Mutating a minibinder against an Aureimonas integron protein

Target, an integron protein from Aureimonas (possibly a single domain of it): MLVVLLSPLSARGGDATPVLVGGESDLDACLSLGQVVGLDPAGDNVLAVRAGPGSGHAELDRLGPQRLVTVCDERGRWLGVVYAPEGSDTDCGTGSPQAERRAYRGPCRSGWVHASHVEIVAG

Starting binder: QIKYFKSGKYKFLINKKNSSKKLSVDEKDLEKAINEIKKVLKKLGANATIKVVKPLKIQKSPVIKIYGITSEEFNKIVKKLQ

This is the structural model for those sequences.
């Protein structure tokens, strides 16, 4: 059976939107460092990391206050971020040039966060 | 590991695995910072490329990225700008 055109794999809460990195041979693959800020301690005190740039996309992870992320992509009010697992020393590979702009495929986590809770603290 | 620190009006990023050295500065101070960086680089004889980027719409402060310098040379820039 080759009828995969109606595949339910593409119906789950909208397709994932990869975080794009690179695109300049003489600049780092990701150019900015963000920090999670402005969370409500009386609420759940986390920033959701989503599979795509919108609140309708699946939640992949949660980030607490002051967490640092590398910012690689931007779509409207949503930032595409890359970050090592908490407590990990993993090199995400985003601090080196990559001429081709393509989906992140390194060892770190990636996803989309709302910009209202991210302060750009360095490049 | 990615670390940053603030000194005066500048934020400096330290990441041993980055190919560039970086600092953030308010736009009003950008020209002065670039001029001071160029003076240090000229004195050191460093063959560096300086790029100024503001890669995100939400980003208020531009970033000065300096390629082709050592950590030691960057430390001299940091010292000058403090």
């Amino acid at each position: 059976m080759l009828v995969v055109l109606l595949s339910p794999l593409s119906a789950r809460g909208g397709d994932a939107t990869p975080v794009l990195v690179g695109g300049e041979s003489d600049l780092d693959a990701c150019l900015s460092l963000g920090q999670v800020v402005g969370l409500d301690p009386a609420g759940d005190n986390v920033l959701a990391v989503r599979a795509g740039p919108g609140s309708g996309h699946a939640e992949l992870d949660r980030l607490g206050p002051q967490r640092l992320v590398t910012v690689c992509d931007e779509r409207g009010r949503w930032l595409g971020v890359v970050y090592a697992p908490e407590g990990s020393d993993t090199d995400c590979g985003t601090g080196s040039p990559q001429a081709e702009r393509r989906a992140y495929r390194g060892p770190c986590r990636s996803g989309w966060v709302h910009a209202s809770h991210v302060e750009i603290v360095a490049g | 590991q990615i670390k940053y620190f603030k000194s005066g009006k500048y934020k400096f990023l330290i990441n041993k695995k980055n190919s560039s050295k970086k600092l953030s500065v308010d736009e009003k101070d950008l020209e002065k910072a670039i001029n001071e960086i160029k003076k240090v680089l000229k004195k050191l004889g460093a063959n560096a490329t300086i790029k100024v980027v503001k890669p995100l719409k939400i980003q208020k402060s531009p970033v000065i990225k300096i390629y082709g310098i050592t950590s030691e040379e960057f430390n001299k820039i940091v010292k000058k700008l403090q």

All structures and binding outcomes here came from computation, and none was measured.

1. Predicted affinity after K51→D stood below that of the starting binder, the current lead. K51, on the binder's fourth strand, had formed a salt bridge with the target's D26. The mutant could not be placed reliably, but aspartate would set one negative charge against another, a likely reason for the decline.

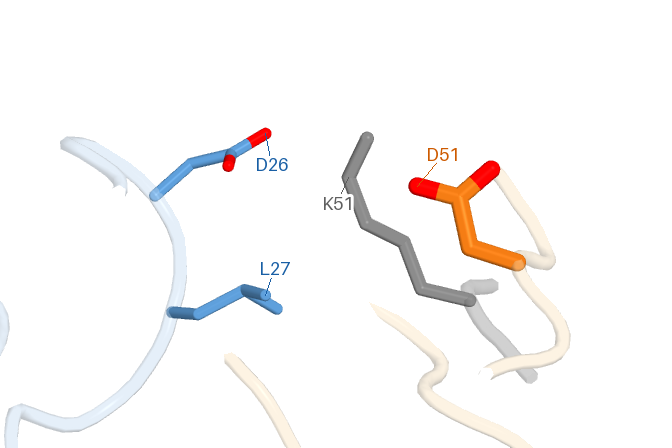
K51→D near target D26 and L27, with the old side chain gray, the new one orange and target residues blue. The close-ups each come from a single predicted structure, whose polar contacts are dashed; the text goes by what most predictions agree on, which may be fewer bonds.

2. The mutant carrying I58→V and Q59→N was predicted to bind more weakly than the current lead. Both loop residues had rested on target I120, with I58 also touching L79 and Q59 hydrogen-bonding to S32. The new pose was uncertain. Each mutation shortened a side chain by one carbon, perhaps leaving these partners out of reach.

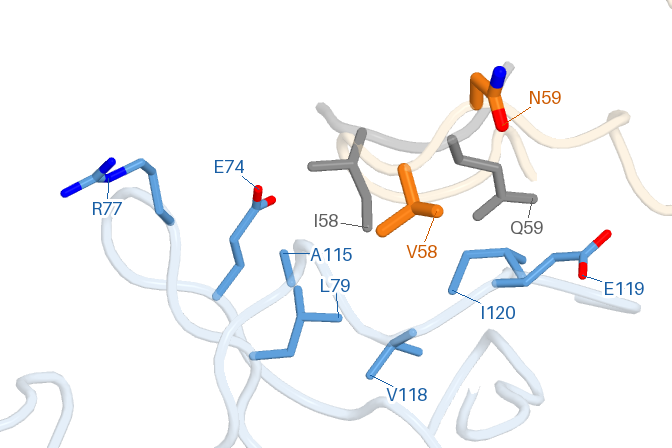
I58→V and Q59→N, with target residues including L79 and I120.

3. Once S24→L and P55→E were made, the modelled interaction was undermined. Binder S24, on the third strand, had only grazed target V121, A122 and G123, while the loop residue P55 lay against L31. No dependable pose emerged. Glutamate would suit a hydrophobic neighbor poorly, though the leucine could also have contributed.

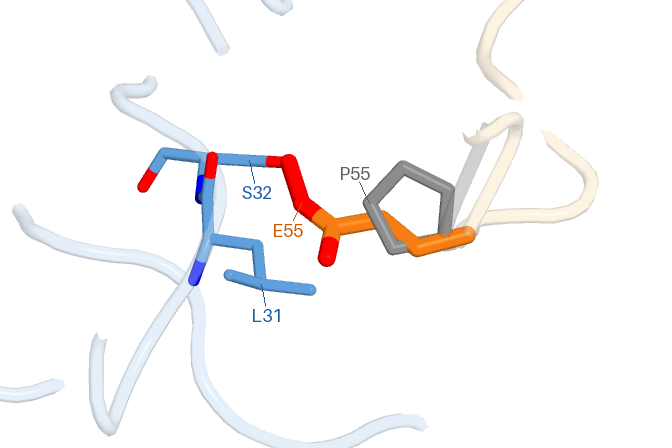
P55→E beside target L31 and S32.

4. With Q1→Y and V63→I, the binder's predicted hold was essentially unchanged, and neither mutation was kept. Q1 had brushed target D89, and V63, on the fifth strand, had sat against G123. Isoleucine preserved valine's branched, nonpolar character, which may explain the tolerance, although the mutant's placement was unresolved.

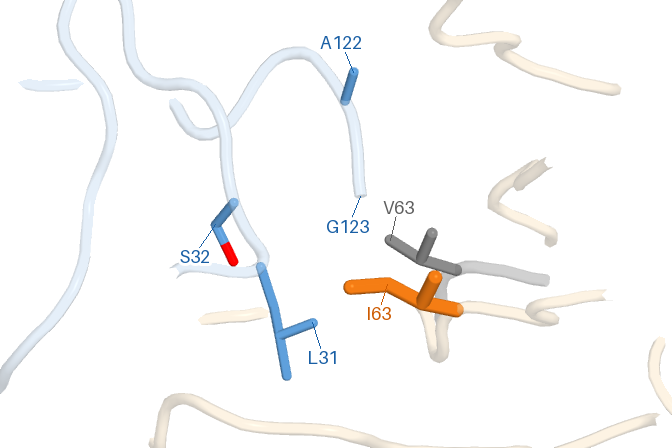
V63→I with target L31, S32, A122 and G123.

5. Computed affinity after L56→M fell below that of the current lead. This binder loop leucine had nestled against target V71, E74 and I120. Methionine is also hydrophobic, but unbranched and more flexible, so shape may have mattered here. The model gave no trustworthy arrangement to confirm this.

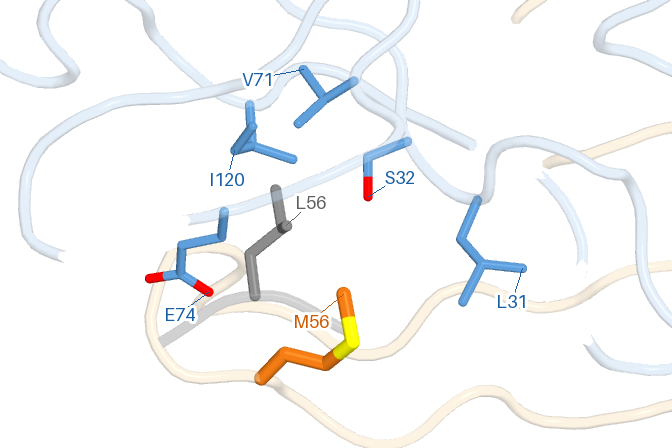
L56→M with target residues including V71, E74 and I120.

6. The L56→N mutant was predicted to bind more weakly than the current lead. Its position on the target was unclear, but asparagine would bring a polar amide to the nonpolar V71 and I120. Together with methionine, it suggested that the site favored both leucine's shape and its hydrophobicity.

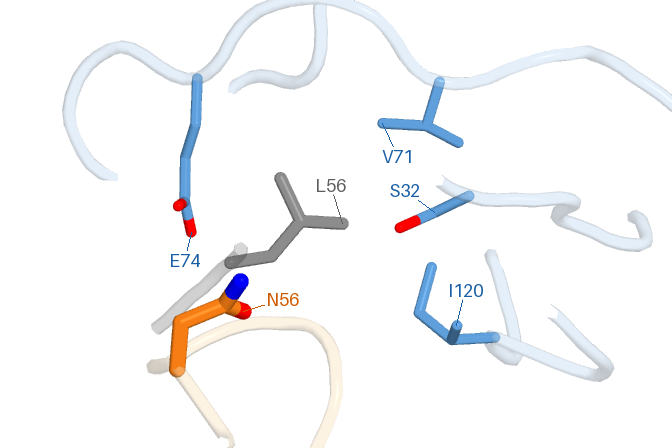
L56→N laid onto the earlier design's pose, near target V71, E74 and I120.

7. Once Q1→Y was made alone, the predicted interaction remained much as in the current lead, which was retained. Glutamine had scarcely reached target D89, and tyrosine found no lasting partner. Elsewhere, binder N18 gained a hydrogen bond to target D28 as S19 lost one. The binder's first residue appeared to contribute little.

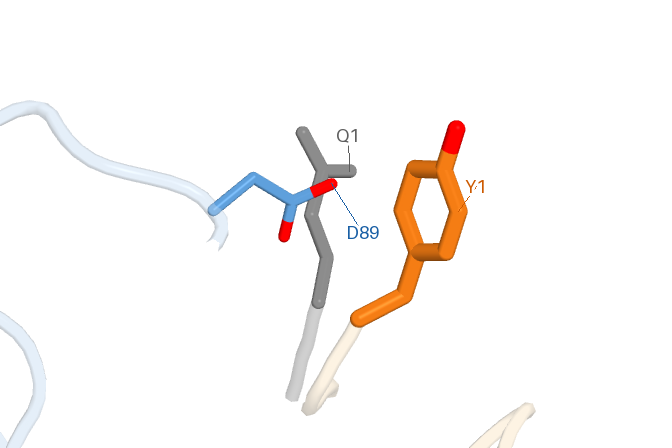
Q1→Y near target D89.

8. With K11→D, the modelled hold stayed about the same, and the mutation was not adopted. K11, on the binder's second strand, had leaned on target V121, which the shorter aspartate only skimmed. Binder Y4 also lost its hydrogen bond to target Q35. Neither contact seemed essential in this setting.

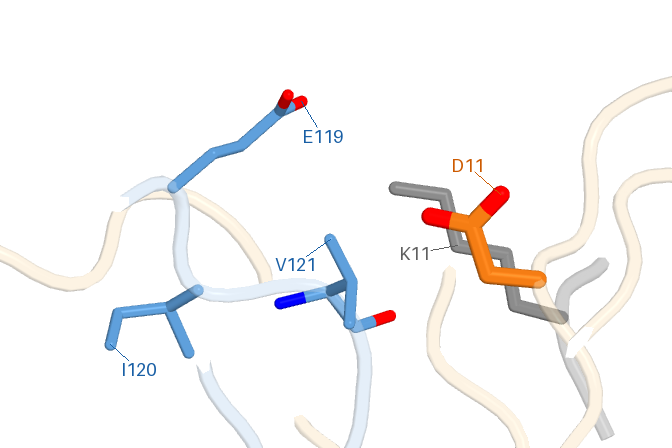
K11→D with target E119, I120 and V121.

9. Predicted affinity after S19→G and Q59→P stood below that of the current lead. Binder loop residue S19 had touched target P97 and hydrogen-bonded to D28 and, backbone to backbone, to G95. The mutant had no convincing pose. Proline could not supply Q59's side-chain hydrogen bond to target S32 and might have distorted its loop, but glycine's share was unknown.

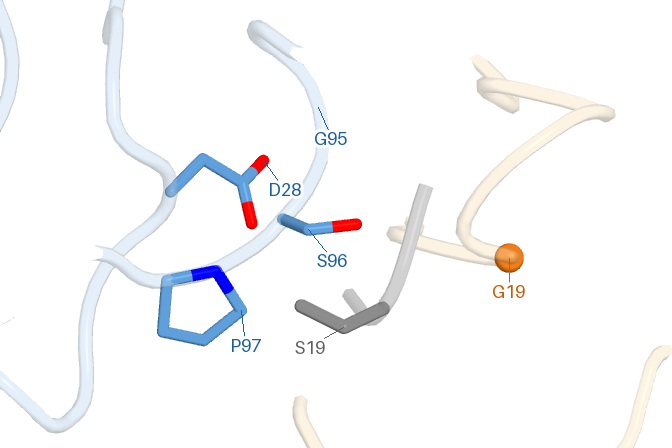
S19→G laid onto the earlier design's pose, with target D28, G95, S96 and P97.

10. Against the current lead, the mutant with K51→I and L56→R was a weaker binder in the prediction. How it sat remained uncertain. Isoleucine removed the charge that had paired with target D26, and arginine put a charge where leucine had met V71 and I120. Either could have been responsible.

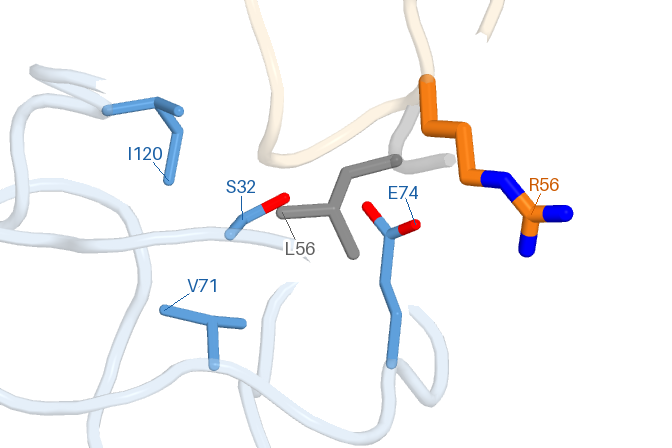
L56→R laid onto the earlier design's pose, near target V71, E74 and I120.

11. Once S19→F was made, the computed interaction was largely preserved, and the current lead stayed. Phenylalanine kept none of serine's contacts with target D28, G95 and P97, while binder Q1 settled against target D89. S19 therefore looked dispensable, hinting that Q59→P had been the costlier mutation in mutant 9, though glycine was never tested alone.

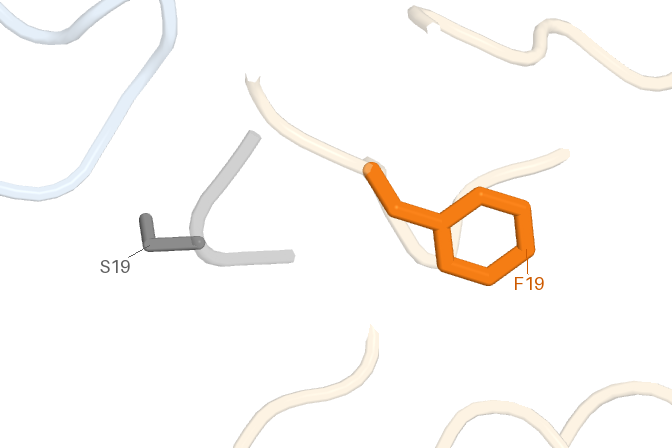
S19→F, with the old binder laid onto the new pose and no target residue close enough to draw.

12. With N18→L and K51→L, the predicted hold loosened. Binder loop residue N18 had lain against target G95, and the mutant's contacts could not be established. Every mutant lacking K51 had now fared worse, consistent with a useful salt bridge to target D26, although only the aspartate had been tested by itself.

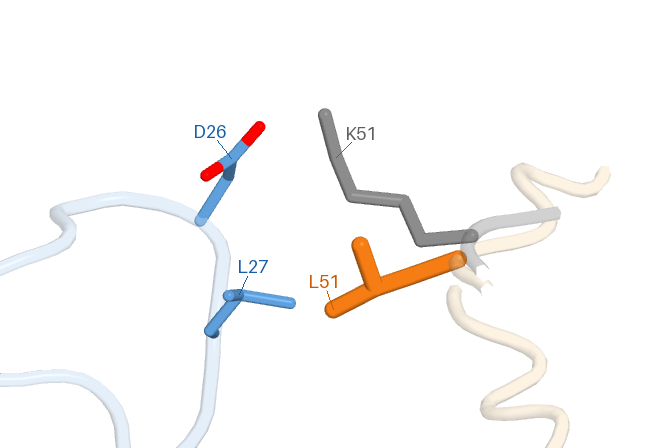
K51→L laid onto the earlier design's pose, beside target D26 and L27.

13. Modelled affinity after I58→K was lower than that of the current lead. The binder's isoleucine had covered target L79 and I120. No reliable pose was found, but lysine would bring a charge to this hydrophobic patch. Along with the valine in mutant 2, this suggested a need for sufficient nonpolar bulk.

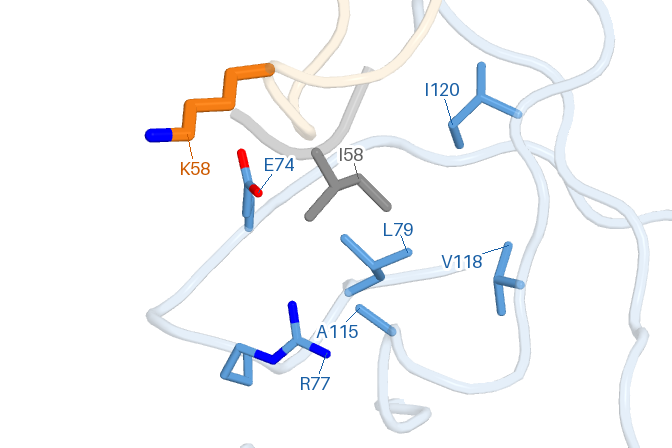
I58→K laid onto the earlier design's pose, with target residues including L79 and I120.

14. The mutant with K57→E and Y67→I was predicted to bind far more tightly and became the current lead. Binder loop position 57 kept its backbone hydrogen bond to target E74 but stopped packing against it. On the fifth strand, I67 still touched target D26, without tyrosine's hydrogen bond to that residue's backbone. Binder K22 gained contact with target L31, and S19 lost its hydrogen bond to D28. These shifts did not readily explain so large a gain, and neither mutation could be credited separately.

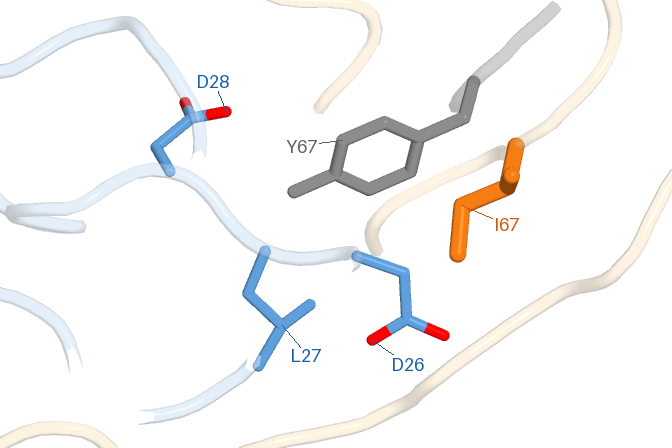
Y67→I with target D26, L27 and D28.

15. Once I2→Q and Q59→R were made in the new lead, the predicted interaction was severely undermined. Binder I2, near the chain's start, had rested on target L33, and Q59 had engaged S32 and I120. The mutant's placement was doubtful. Glutamine would offer L33 a more polar partner, while arginine might have been too long for the hydrogen bond to S32.

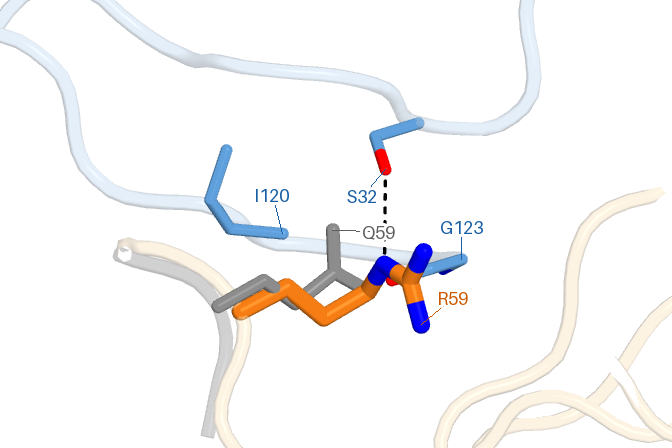
Q59→R with target S32, I120 and G123.

16. With K11→L and L56→R, the computed hold loosened sharply. In the current lead, K11 had touched target A122, and L56 still lay against V71, E74 and I120. No credible pose resulted. Arginine was the likelier cause, since position 11 had tolerated aspartate earlier and every replacement of L56 had accompanied a decline.

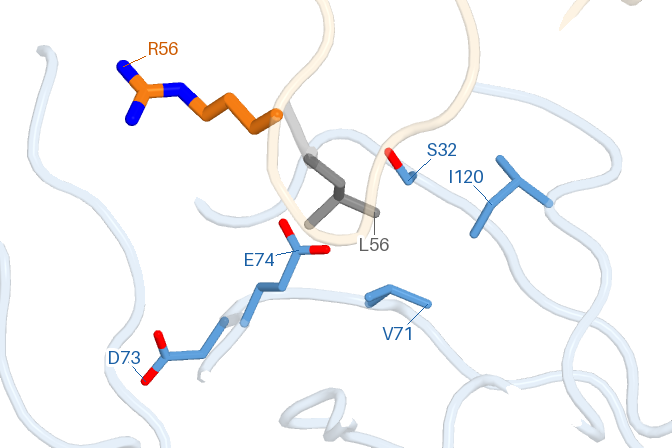
L56→R laid onto the earlier design's pose, with target residues including V71, E74 and I120.

17. Predicted affinity after S24→T and P55→F stood below that of the current lead. Binder T24 still touched target G123 but lacked serine's backbone hydrogen bond to it. F55 extended proline's contact with target L31 to S32, V71 and C72, while binder I58 lost contact with I120. The bulky ring may have shifted the loop, and the broader contact did not yield a better mutant.

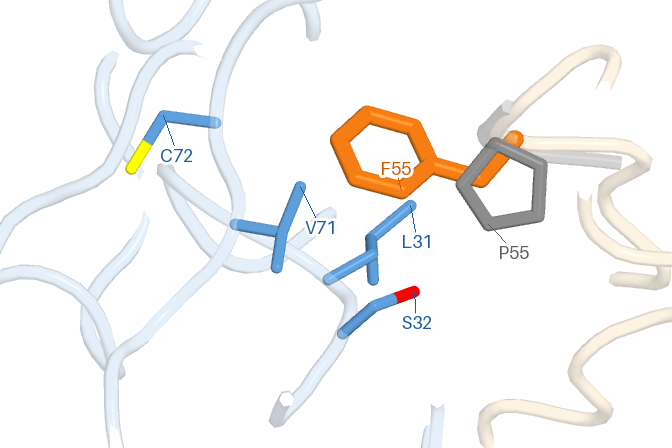
P55→F with target L31, S32, V71 and C72.

18. The L13→I mutant was predicted to bind more tightly and became the current lead. Leucine, on the binder's second strand, had packed against target L33. Isoleucine kept that contact and also reached A122 and G123. Branching nearer the backbone probably fitted this surface better, and such side chains generally suit strands.

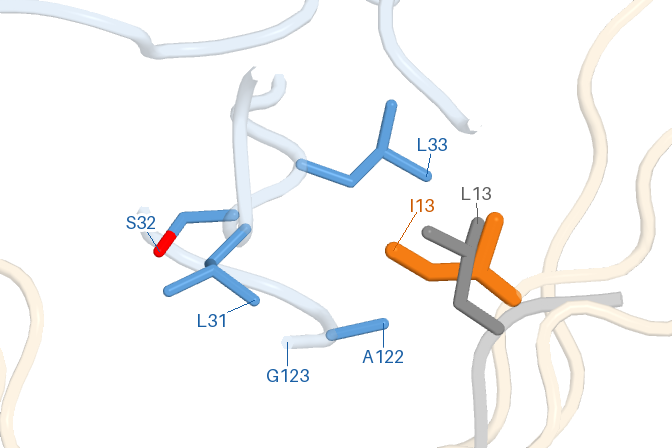
L13→I with target residues including L33, A122 and G123.

19. Once L30→I was made, the modelled interaction was much the same, so the current lead was retained. This position lay in the binder's first helix, where neither side chain made persistent contact with the target. A conservative swap there apparently had little to influence.

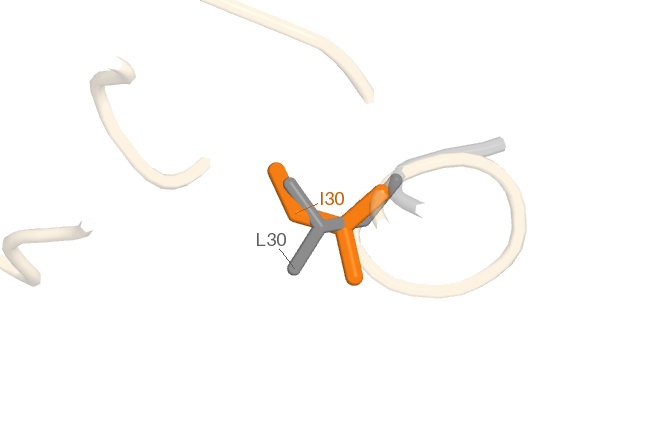
L30→I, with no target residue close enough to draw.

The best design was mutant 18, carrying L13→I, K57→E and Y67→I. It was predicted to bind far more tightly than the starting binder, with a confidently modelled interface.

Final binder: QIKYFKSGKYKFIINKKNSSKKLSVDEKDLEKAINEIKKVLKKLGANATIKVVKPLEIQKSPVIKIIGITSEEFNKIVKKLQ

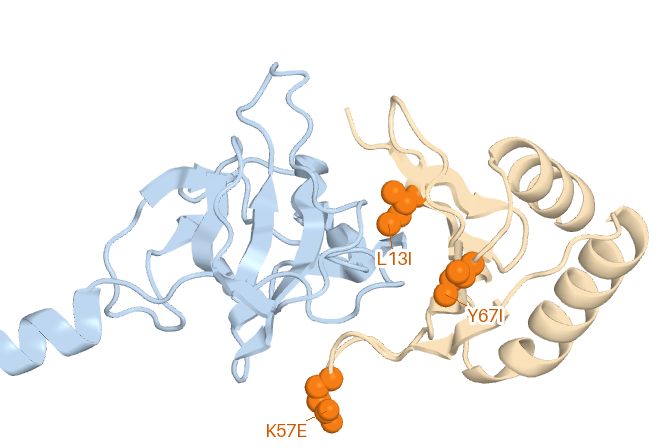
The final complex, with the target pale blue, the binder pale orange and the side chains that differ from the start as orange spheres.

The predictions favored a binder loop closely fitted to the target's hydrophobic surface: L56 against V71 and I120, I58 against L79 and I120, and Q59 hydrogen-bonding to S32, with the backbone at 57 and 58 bonding to E74. They also favored nonpolar cover for target L33, supplied by binder I2, Y4 and I13, where isoleucine outperformed leucine. The target's acidic D26 and D28 were met by lysines, K51 for the former and K22 and K65 for the latter, although only K51 was probed. E57 and I67 were favored as a pair, while binder positions 1, 19 and 30 tolerated the substitutions tried.

The predictions argued against polar, charged or differently shaped residues at binder position 56, a charge at 58, and an acid at 51. More tentatively, because the evidence came from double mutants, they favored leaving I2, S24, P55 and Q59 in place.